Student: The target is a cysteine-rich small domain-containing protein from Archaea, possibly just one domain of it: MLQQAKKNLDEAIKNGIKGTNRECSYYPCHFHQQDCTFCFCPFYSCGDTMLGEFKMSSKGKRVWSCMNCNWIHTGDVVKKVIEELRKYNEIDEKALREIFRRVRYD

The starting binder is a nanobody, numbered sequentially along its chain: EVQLQASGGGFVQPGGSLRLSCAASGSTISDYNMGWFRQAPGKEREFVSAIYKSPSYPSYYADSVKGRFTISRDNSKNTVYLQMNSLRAEDTATYYCAPKHPETRIYDDLYWGQGTQVTVSS

The two are predicted to dock like this:
Amino acid sequence: MLQQAKKNLDEAIKNGIKGTNRECSYYPCHFHQQDCTFCFCPFYSCGDTMLGEFKMSSKGKRVWSCMNCNWIHTGDVVKKVIEELRKYNEIDEKALREIFRRVRYD
Amino acid sequence: EVQLQASGGGFVQPGGSLRLSCAASGSTISDYNMGWFRQAPGKEREFVSAIYKSPSYPSYYADSVKGRFTISRDNSKNTVYLQMNSLRAEDTATYYCAPKHPETRIYDDLYWGQGTQVTVSS
Repeated sequence: MLQQAKKNLDEAIKNGIKGTNRECSYYPCHFHQQDCTFCFCPFYSCGDTMLGEFKMSSKGKRVWSCMNCNWIHTGDVVKKVIEELRKYNEIDEKALREIFRRVRYD
Repeated sequence: EVQLQASGGGFVQPGGSLRLSCAASGSTISDYNMGWFRQAPGKEREFVSAIYKSPSYPSYYADSVKGRFTISRDNSKNTVYLQMNSLRAEDTATYYCAPKHPETRIYDDLYWGQGTQVTVSS
């Protein structure tokens, strides 16, 4: 997990929904009034091609890209992810995969 | 995949003008916020200008270029432009175009092409 994604996840667990981040120089990088609670997605690299895509780097490596993923920035999804996080005493990669499956596919 | 090619650089005298172009292939630039960035030797890459996919957001400029540079796009040509006027020696750099998105900071080799050299010298 990216260091920034871990920081954002810990902040979300402690403080809940952040909403927009107008102090971010990239805002709005996805859409107007996007939620930035999970700005670096905790479910990276989720593999859902409706959300992200593989891109080829200039050095020939396949990289998972979430540049066009609006899903994790929508209020309803953020709320559901926060609710699911509260069901765990500790969050590891297994817990995150379970949360992703429930929020995305259930 | 998106391939971004910046062009239009060259040698110019102080006070001169250049127009840079950023042509995209493999994807539609109207789906992205697009930015121009530059890097001088021995310095970090810095932001120059951005144009948002939503027309309700005005284009944005670094203070050092505001009033001299104009970003625009032509979605029918899948191209972003940077009109550079009143050029100064400190504008000398390799100029790059890329999506203006935090992901470009993580995967440096995914979005950053060769760039185009702008040299402002008397």

Where do they meet?

Tutor: Mostly on target loops around Tyr26, Pro28, Phe40 and Met67, and on strands bearing Lys55, Val63 and Ser65. The nanobody's CDR3 loop supplies most contacts, helped by CDR1 and CDR2. Every structure and outcome here is computed, and no affinity is measured.

Student: The first round changes the binder's CDR3: glutamate 103 to glutamine, threonine 104 to leucine and tyrosine 107 to arginine. Glu103 hydrogen-bonds to target Ser65 and the backbone of Cys66 and Met67, Thr104 grazes Met67, and Tyr107 hydrogen-bonds to target Tyr44 and rests on Val63.

Tutor: The variant underperforms in silico. It has no reliable placement, so there are no new contacts to explain why.

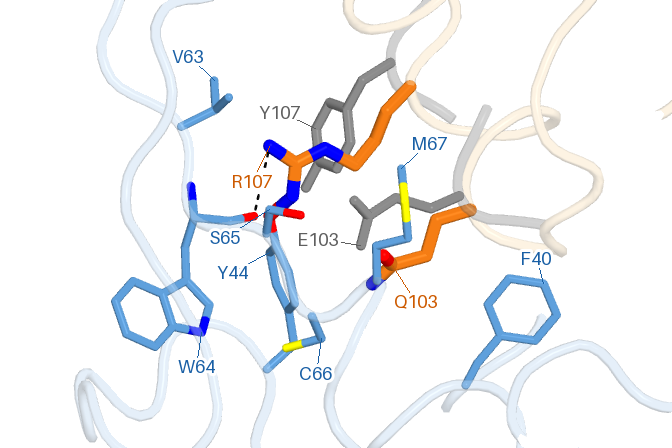
Glutamate 103 to glutamine and tyrosine 107 to arginine near target Tyr44, Ser65 and Met67, with old side chains gray, new ones orange and target residues blue. Dashes in these pictures mark polar contacts in a single prediction; a bond that most other predictions lack is treated as absent in the text.

Student: What about tyrosine 52 to tryptophan in CDR2, with tyrosine 107 to phenylalanine and tyrosine 111 to lysine in CDR3? Tyr52 touches target Pro28, while Tyr111 hydrogen-bonds to target Lys55 and Ser65 and lies against Met67.

Tutor: This is a poorer predicted binder, with an uncertain pose. Lysine might be repelled by target Lys55.

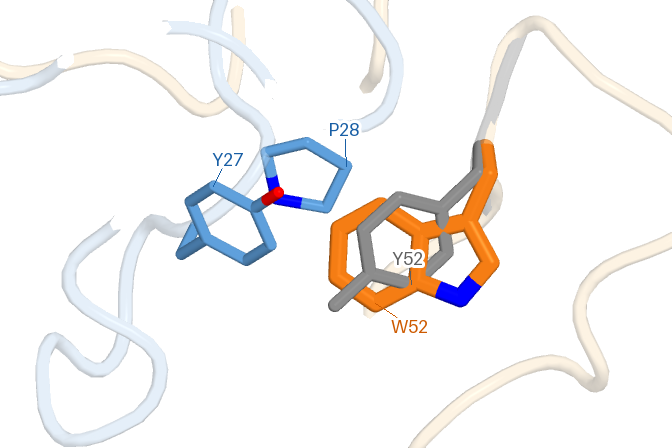
Tyrosine 52 to tryptophan, overlaid on the earlier pose beside target Tyr27 and Pro28.

Student: Still in CDR3, lysine 100 to glutamate and leucine 110 to phenylalanine? Lys100 contacts target Tyr26 and hydrogen-bonds to the Ser25 backbone; Leu110 touches target Lys55.

Tutor: The calculation disfavors the pair and settles on no pose. The starting design remains the current lead.

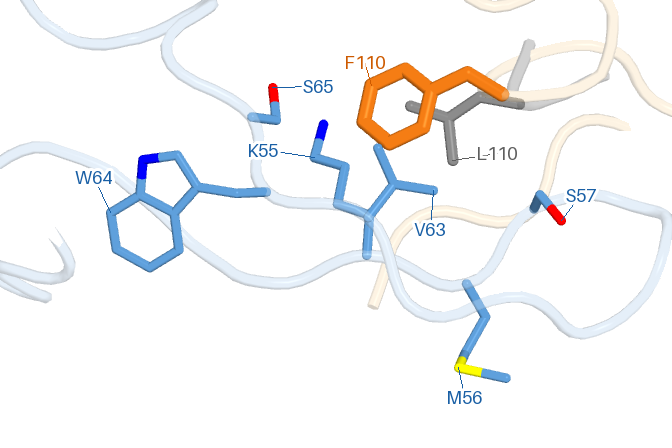
Leucine 110 to phenylalanine near target Lys55, Ser57 and Val63.

Student: And serine 54 to aspartate with lysine 100 to phenylalanine? Ser54, in CDR2, has no lasting contact, and Lys100 meets target Ser25 and Tyr26.

Tutor: That comes out far ahead in the prediction and becomes the current lead. Phe100 packs against target Ser25 and Tyr26, and the binder's Tyr52 and framework Tyr60 now reach Ser25 too. A flat ring plausibly suits this aromatic patch better than flexible lysine. Asp54 makes no steady contact, but its share cannot be separated.

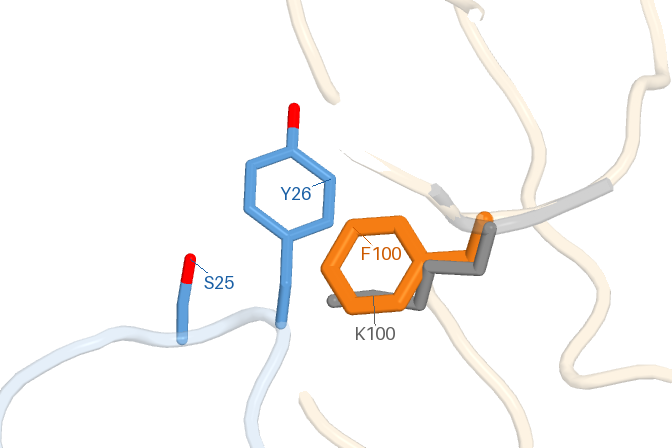
Lysine 100 to phenylalanine beside target Ser25 and Tyr26.

Student: Next come tyrosine 57 to phenylalanine in CDR2 and aspartate 109 to leucine in CDR3. Tyr57 rests on target Pro28 and hydrogen-bonds to His32; Asp109 hydrogen-bonds to target Ser57 and Ser58 and touches Lys59.

Tutor: They are predicted to impair binding severely. No dependable pose emerges, perhaps because both side chains lose their hydrogen-bonding groups.

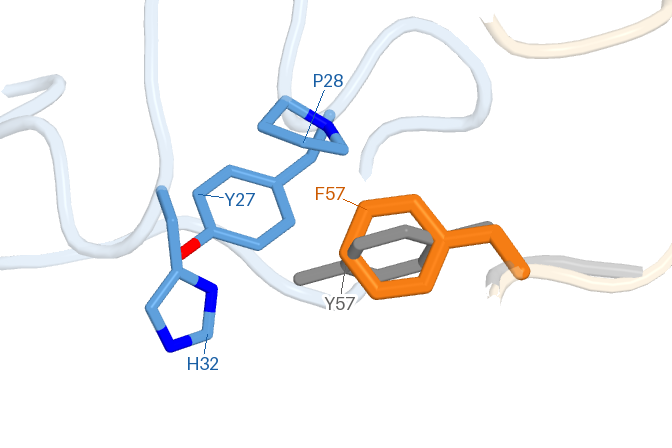
Tyrosine 57 to phenylalanine, overlaid on the earlier pose near target Pro28 and His32.

Student: How about aspartate 31 to threonine in CDR1 with tyrosine 107 to phenylalanine? Asp31 has no steady partner; Tyr107 meets target Tyr44 and Val63.

Tutor: The prediction is about level, so neither is kept. Thr31 brushes target Asn68, Phe107 packs against target Leu2 and Val63, and the newly gained Tyr52 and Tyr60 contacts disappear. The hydroxyl at 107 seems dispensable.

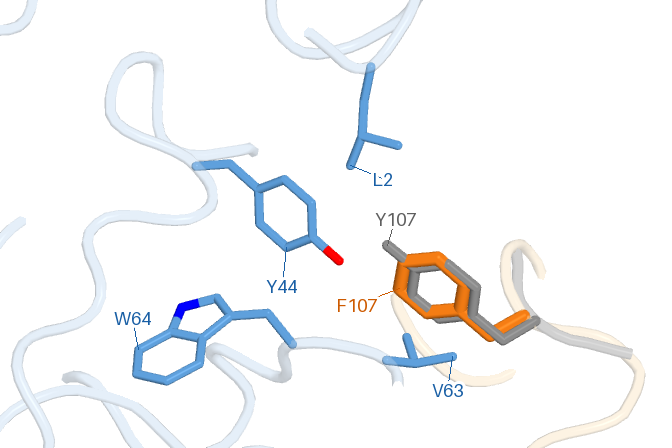
Tyrosine 107 to phenylalanine among target Leu2, Tyr44 and Val63.

Student: Suppose tyrosine 107 to phenylalanine comes with glutamate 103 to histidine, replacing the residue that bonds to target Ser65, Cys66 and Met67?

Tutor: This outperforms the current lead in silico, and both substitutions carry forward. His103 packs against target Phe40, Cys66 and Met67, and Phe107 against target Leu2, Tyr44 and Val63. The binder's Asn33 and His101 gain hydrogen bonds to target backbone. Since Phe107 appeared in a neutral round, histidine is the likelier contributor, perhaps because its ring suits these largely nonpolar neighbors.

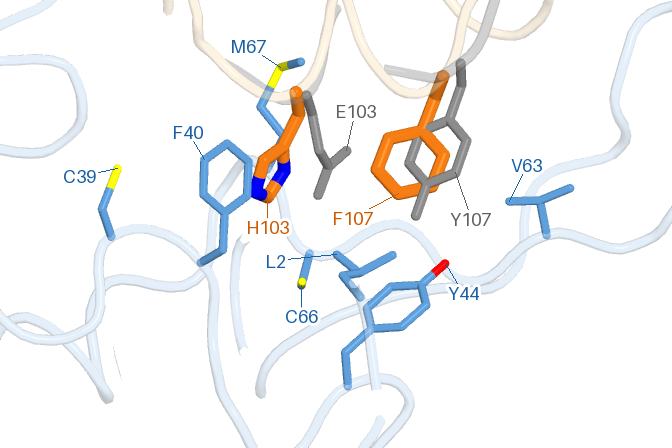
Glutamate 103 to histidine and tyrosine 107 to phenylalanine near target Phe40, Tyr44 and Met67.

Student: Now tyrosine 57 to tryptophan and proline 102 to alanine? Tyr57 contacts target Tyr27, Pro28 and His32; Pro102, in CDR3, nestles among target Tyr26, Cys29 and Phe40.

Tutor: The variant falls far behind in the prediction, without a credible pose. Alanine may sacrifice proline's packing and rigidity, or tryptophan may be too bulky.

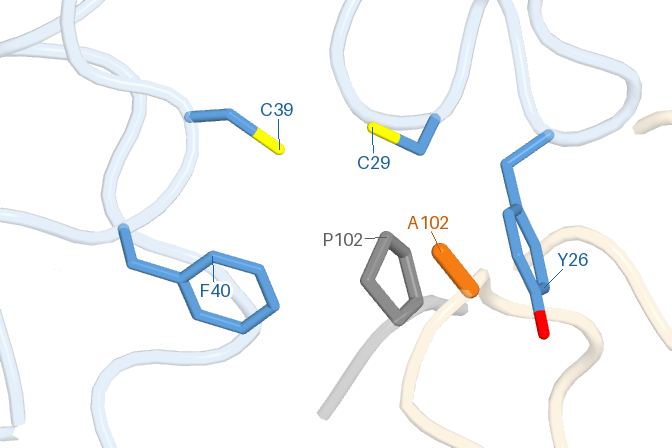
Proline 102 to alanine, overlaid on the earlier pose near target Tyr26, Cys29 and Phe40.

Student: What of phenylalanine 100 to isoleucine, proline 102 to phenylalanine and aspartate 109 to asparagine? Phe100 and Pro102 share target Tyr26, and Asp109 pairs with target Ser58 through their backbones.

Tutor: The calculation strongly disfavors them and cannot place the binder confidently. Both smaller and larger residues at 102 now appear in setbacks, hinting at a close fit for proline, though neither is tested alone.

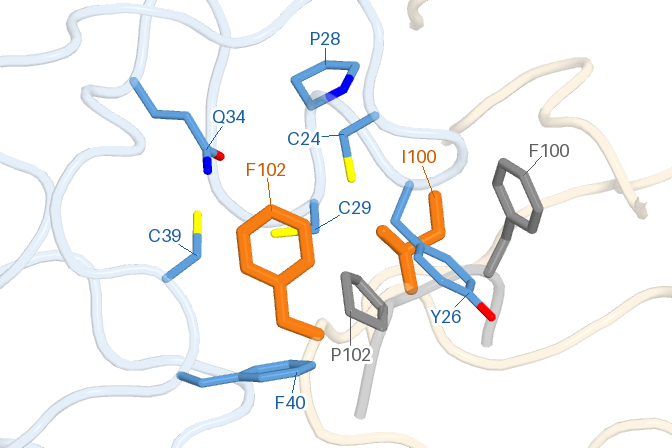
Proline 102 to phenylalanine and phenylalanine 100 to isoleucine near target Tyr26, Cys29 and Phe40.

Student: Then threonine 28 to serine, isoleucine 29 to valine and isoleucine 106 to tyrosine? The CDR1 pair make no steady contact; Ile106, in CDR3, touches target Gln4 and Phe40.

Tutor: This is a better predicted binder, and all three enter the current lead. Tyr106 packs against target Leu2, Gln4 and Phe40 and hydrogen-bonds to the Gln3 backbone. Ser28 and Val29 stay off the interface, so the likely explanation is tyrosine's combination of a broad ring and a polar tip.

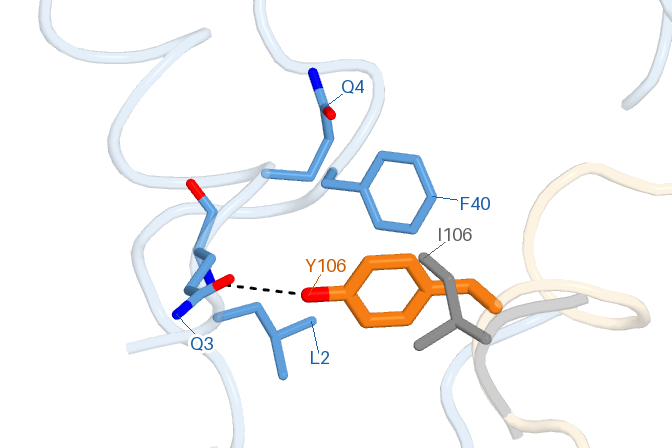
Isoleucine 106 to tyrosine beside target Leu2, Gln3, Gln4 and Phe40.

Student: What happens with histidine 103 to glutamate and tyrosine 106 to isoleucine? Both present residues lean on target Phe40.

Tutor: Restoring the originals is predicted to impair binding greatly, and the pose becomes uncertain. That supports the two rings as a pair without ranking them.

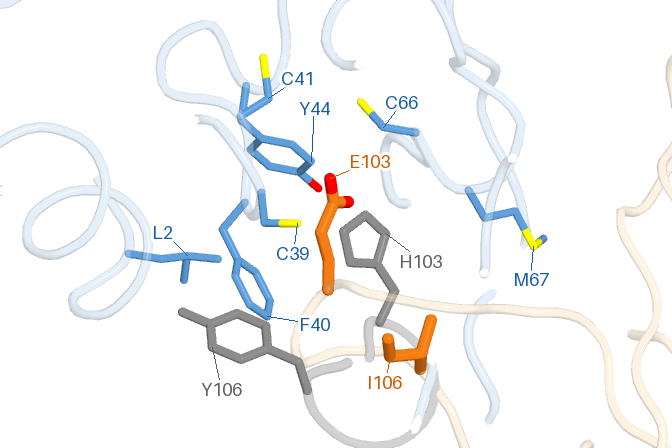
Histidine 103 to glutamate and tyrosine 106 to isoleucine near target Leu2, Phe40 and Met67.

Student: And tyrosine 32 to serine with tyrosine 106 to histidine? Tyr32, in CDR1, covers target Met67 and hydrogen-bonds to Asn68; Tyr106 spans target Leu2 to Gln4.

Tutor: The design underperforms by a wide margin in silico. Ser32 loses steady contact, while His106 keeps target Leu2 and Phe40 but misses Gln3 and Gln4. Both replacements may simply be too short.

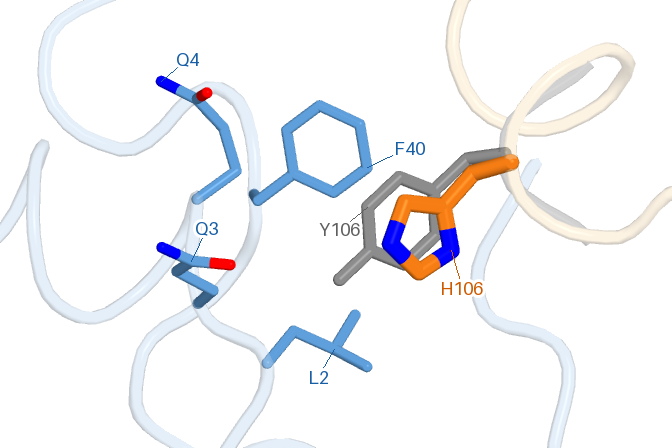
Tyrosine 106 to histidine near target Leu2, Gln3, Gln4 and Phe40.

Student: How do tyrosine 52 to tryptophan and tyrosine 106 to threonine fare? These tyrosines hydrogen-bond to the target backbone at Ser25 and Gln3, respectively.

Tutor: They make a much poorer predicted binder, with no trustworthy pose. Threonine has a hydroxyl but probably lacks the reach, and tryptophan may fit poorly.

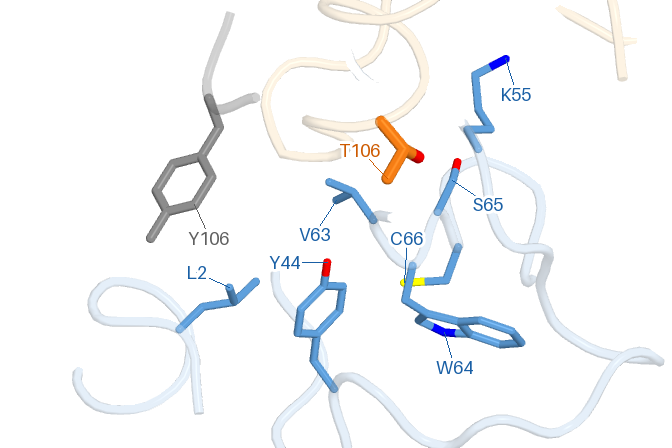
Tyrosine 106 to threonine, overlaid on the earlier pose with target Leu2, Tyr44 and Val63.

Student: Consider tyrosine 106 to arginine and phenylalanine 107 to aspartate. Both rings touch target Leu2, with Tyr106 also on Phe40 and Phe107 on Tyr44.

Tutor: The pair is heavily disfavored by the calculation. Arg106 contacts target Leu2 and Tyr44 but leaves Phe40, and Asp107 only skims target Val63. Charged groups seem poor substitutes for rings on this hydrophobic patch.

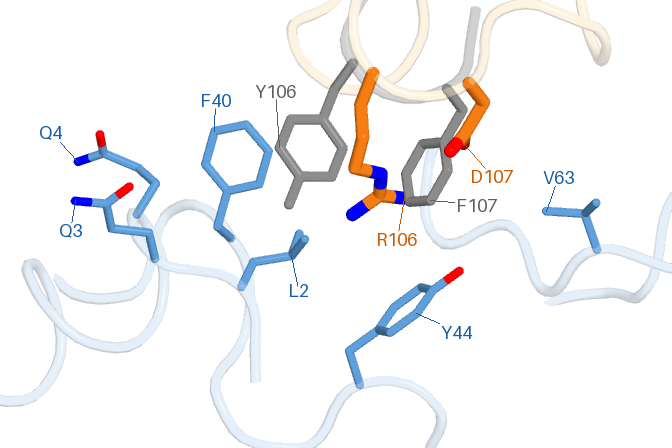
Tyrosine 106 to arginine and phenylalanine 107 to aspartate near target Leu2, Phe40 and Tyr44.

Student: Next, tyrosine 32 to lysine and phenylalanine 100 to leucine? Tyr32 meets target Met67 and Asn68, and Phe100 meets target Ser25 and Tyr26.

Tutor: That comes out far behind in the prediction, with the placement unresolved. Like isoleucine earlier, leucine may lack the flat face that suits target Tyr26, though losing Tyr32 could also explain it.

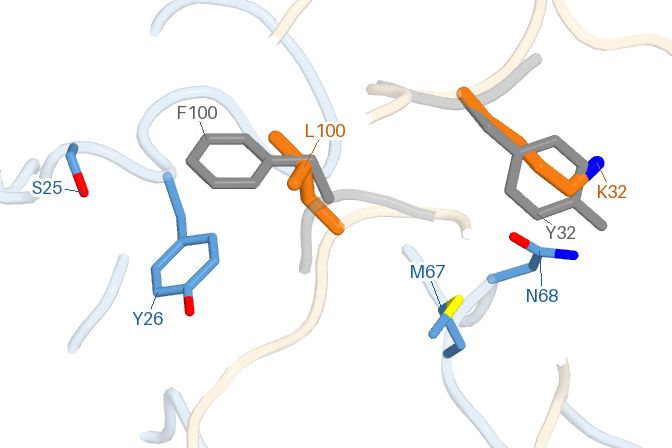
Phenylalanine 100 to leucine and tyrosine 32 to lysine, overlaid on the earlier pose near target Ser25, Tyr26, Met67 and Asn68.

Student: In CDR2, lysine 53 to serine and tyrosine 57 to phenylalanine? Lys53 lies against target His30 and hydrogen-bonds to its backbone; Tyr57 bonds to target His32.

Tutor: Predicted binding is greatly impaired. Ser53 has no steady contact, and Phe57 packs against target Tyr27, Pro28 and His32 without the hydrogen bond. Binder Tyr32 also loses target Asn68. Packing alone apparently cannot replace these polar links.

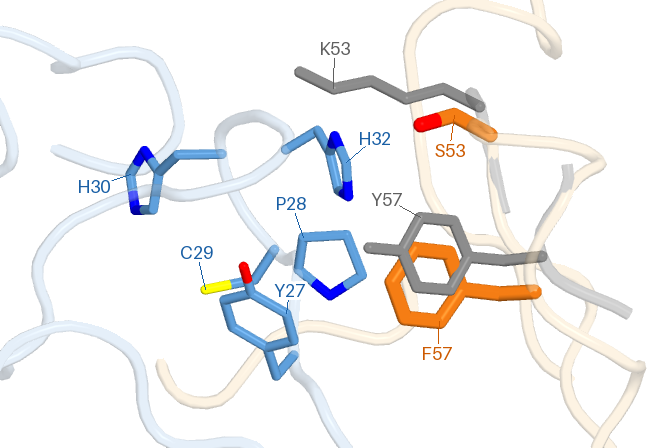
Tyrosine 57 to phenylalanine and lysine 53 to serine near target Pro28, His30 and His32.

Student: What about tyrosine 52 to asparagine and tyrosine 111 to tryptophan? Tyr52 bonds to target Ser25; Tyr111 packs against target Lys55, Ser65 and Met67, hydrogen-bonding to Ser65.

Tutor: This substantially underperforms in silico. Asn52 bonds to the target's Tyr27 backbone instead, and Trp111 keeps the packing but not the hydrogen bond. Binder Tyr32 and His103 also lose contacts, suggesting a wider shift.

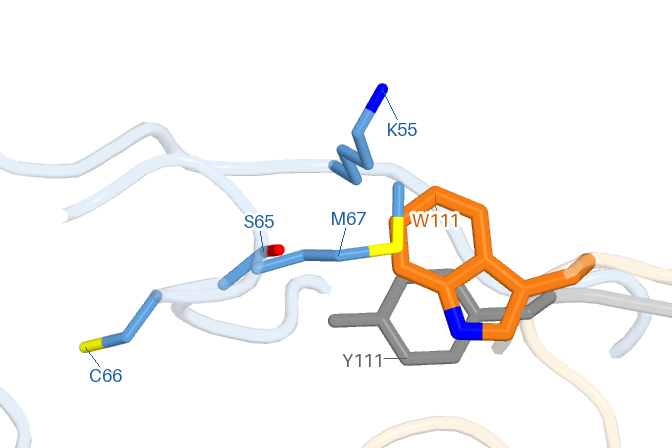
Tyrosine 111 to tryptophan beside target Lys55, Ser65 and Met67.

Student: And tyrosine 32 to phenylalanine, aspartate 54 to serine and arginine 105 to tyrosine? Tyr32 hydrogen-bonds to target Asn68, Asp54 grazes target His32, and Arg105, in CDR3, grazes target Tyr26.

Tutor: The result is a far poorer predicted binder. Phe32 still packs against target Met67 and Asn68, Ser54 has no steady partner, and Tyr105 just brushes target Tyr26. The missing hydrogen bond may matter, though the contacts hardly explain so large a drop.

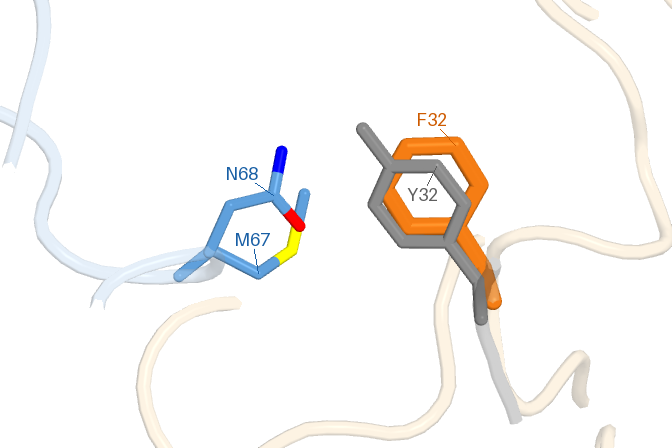
Tyrosine 32 to phenylalanine beside target Met67 and Asn68.

Student: What about histidine 103 to tyrosine and tyrosine 111 to histidine? His103 sits against target Phe40, Cys66 and Met67, and Tyr111 against target Lys55, Ser65 and Met67.

Tutor: The swap is strongly disfavored by the calculation, and no convincing pose forms. Tyrosine may be too large at 103, or histidine too short at 111.

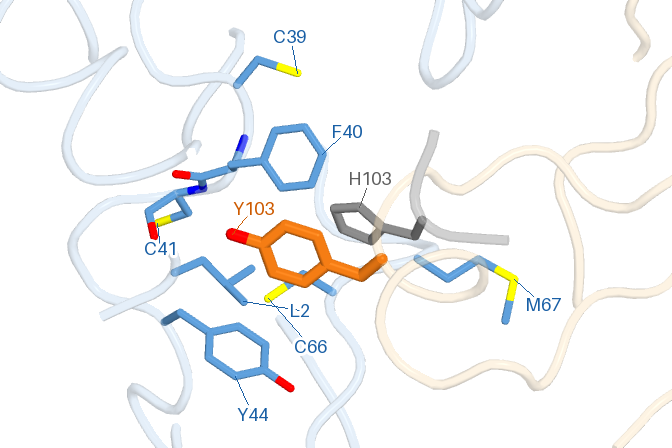
Histidine 103 to tyrosine near target Phe40, Cys66 and Met67.

Student: Which design is best overall?

Tutor: The current lead, carrying Ser28, Val29, Asp54, Phe100, His103, Tyr106 and Phe107. It far outperforms the start in silico, with a confidently modelled interface: EVQLQASGGGFVQPGGSLRLSCAASGSSVSDYNMGWFRQAPGKEREFVSAIYKDPSYPSYYADSVKGRFTISRDNSKNTVYLQMNSLRAEDTATYYCAPFHPHTRYFDDLYWGQGTQVTVSS

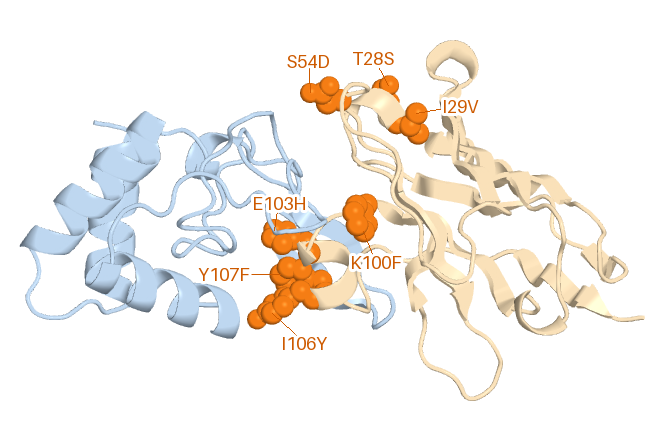
The final complex, with the target pale blue, the binder pale orange and side chains that differ from the start as orange spheres.

Student: So what does this target want from a binder?

Tutor: The predictions favor rings in CDR3: Phe100 against target Tyr26, compact Pro102 and His103 beside target Phe40, Tyr106 reaching target Leu2 through Gln4, and phenylalanine or tyrosine at 107 by target Tyr44. Around them, they favor keeping side chains that hydrogen-bond: Tyr32 to target Asn68, Tyr52 to target Ser25, Lys53 to target His30, Tyr57 to target His32 and Tyr111 to target Ser65.

They disfavor charges at 106 and 107, aliphatic replacements at 100, resizing Pro102, and shortening, enlarging or removing the hydroxyl of those surrounding tyrosines. Because the substitutions come in groups, each single-position preference remains an inference.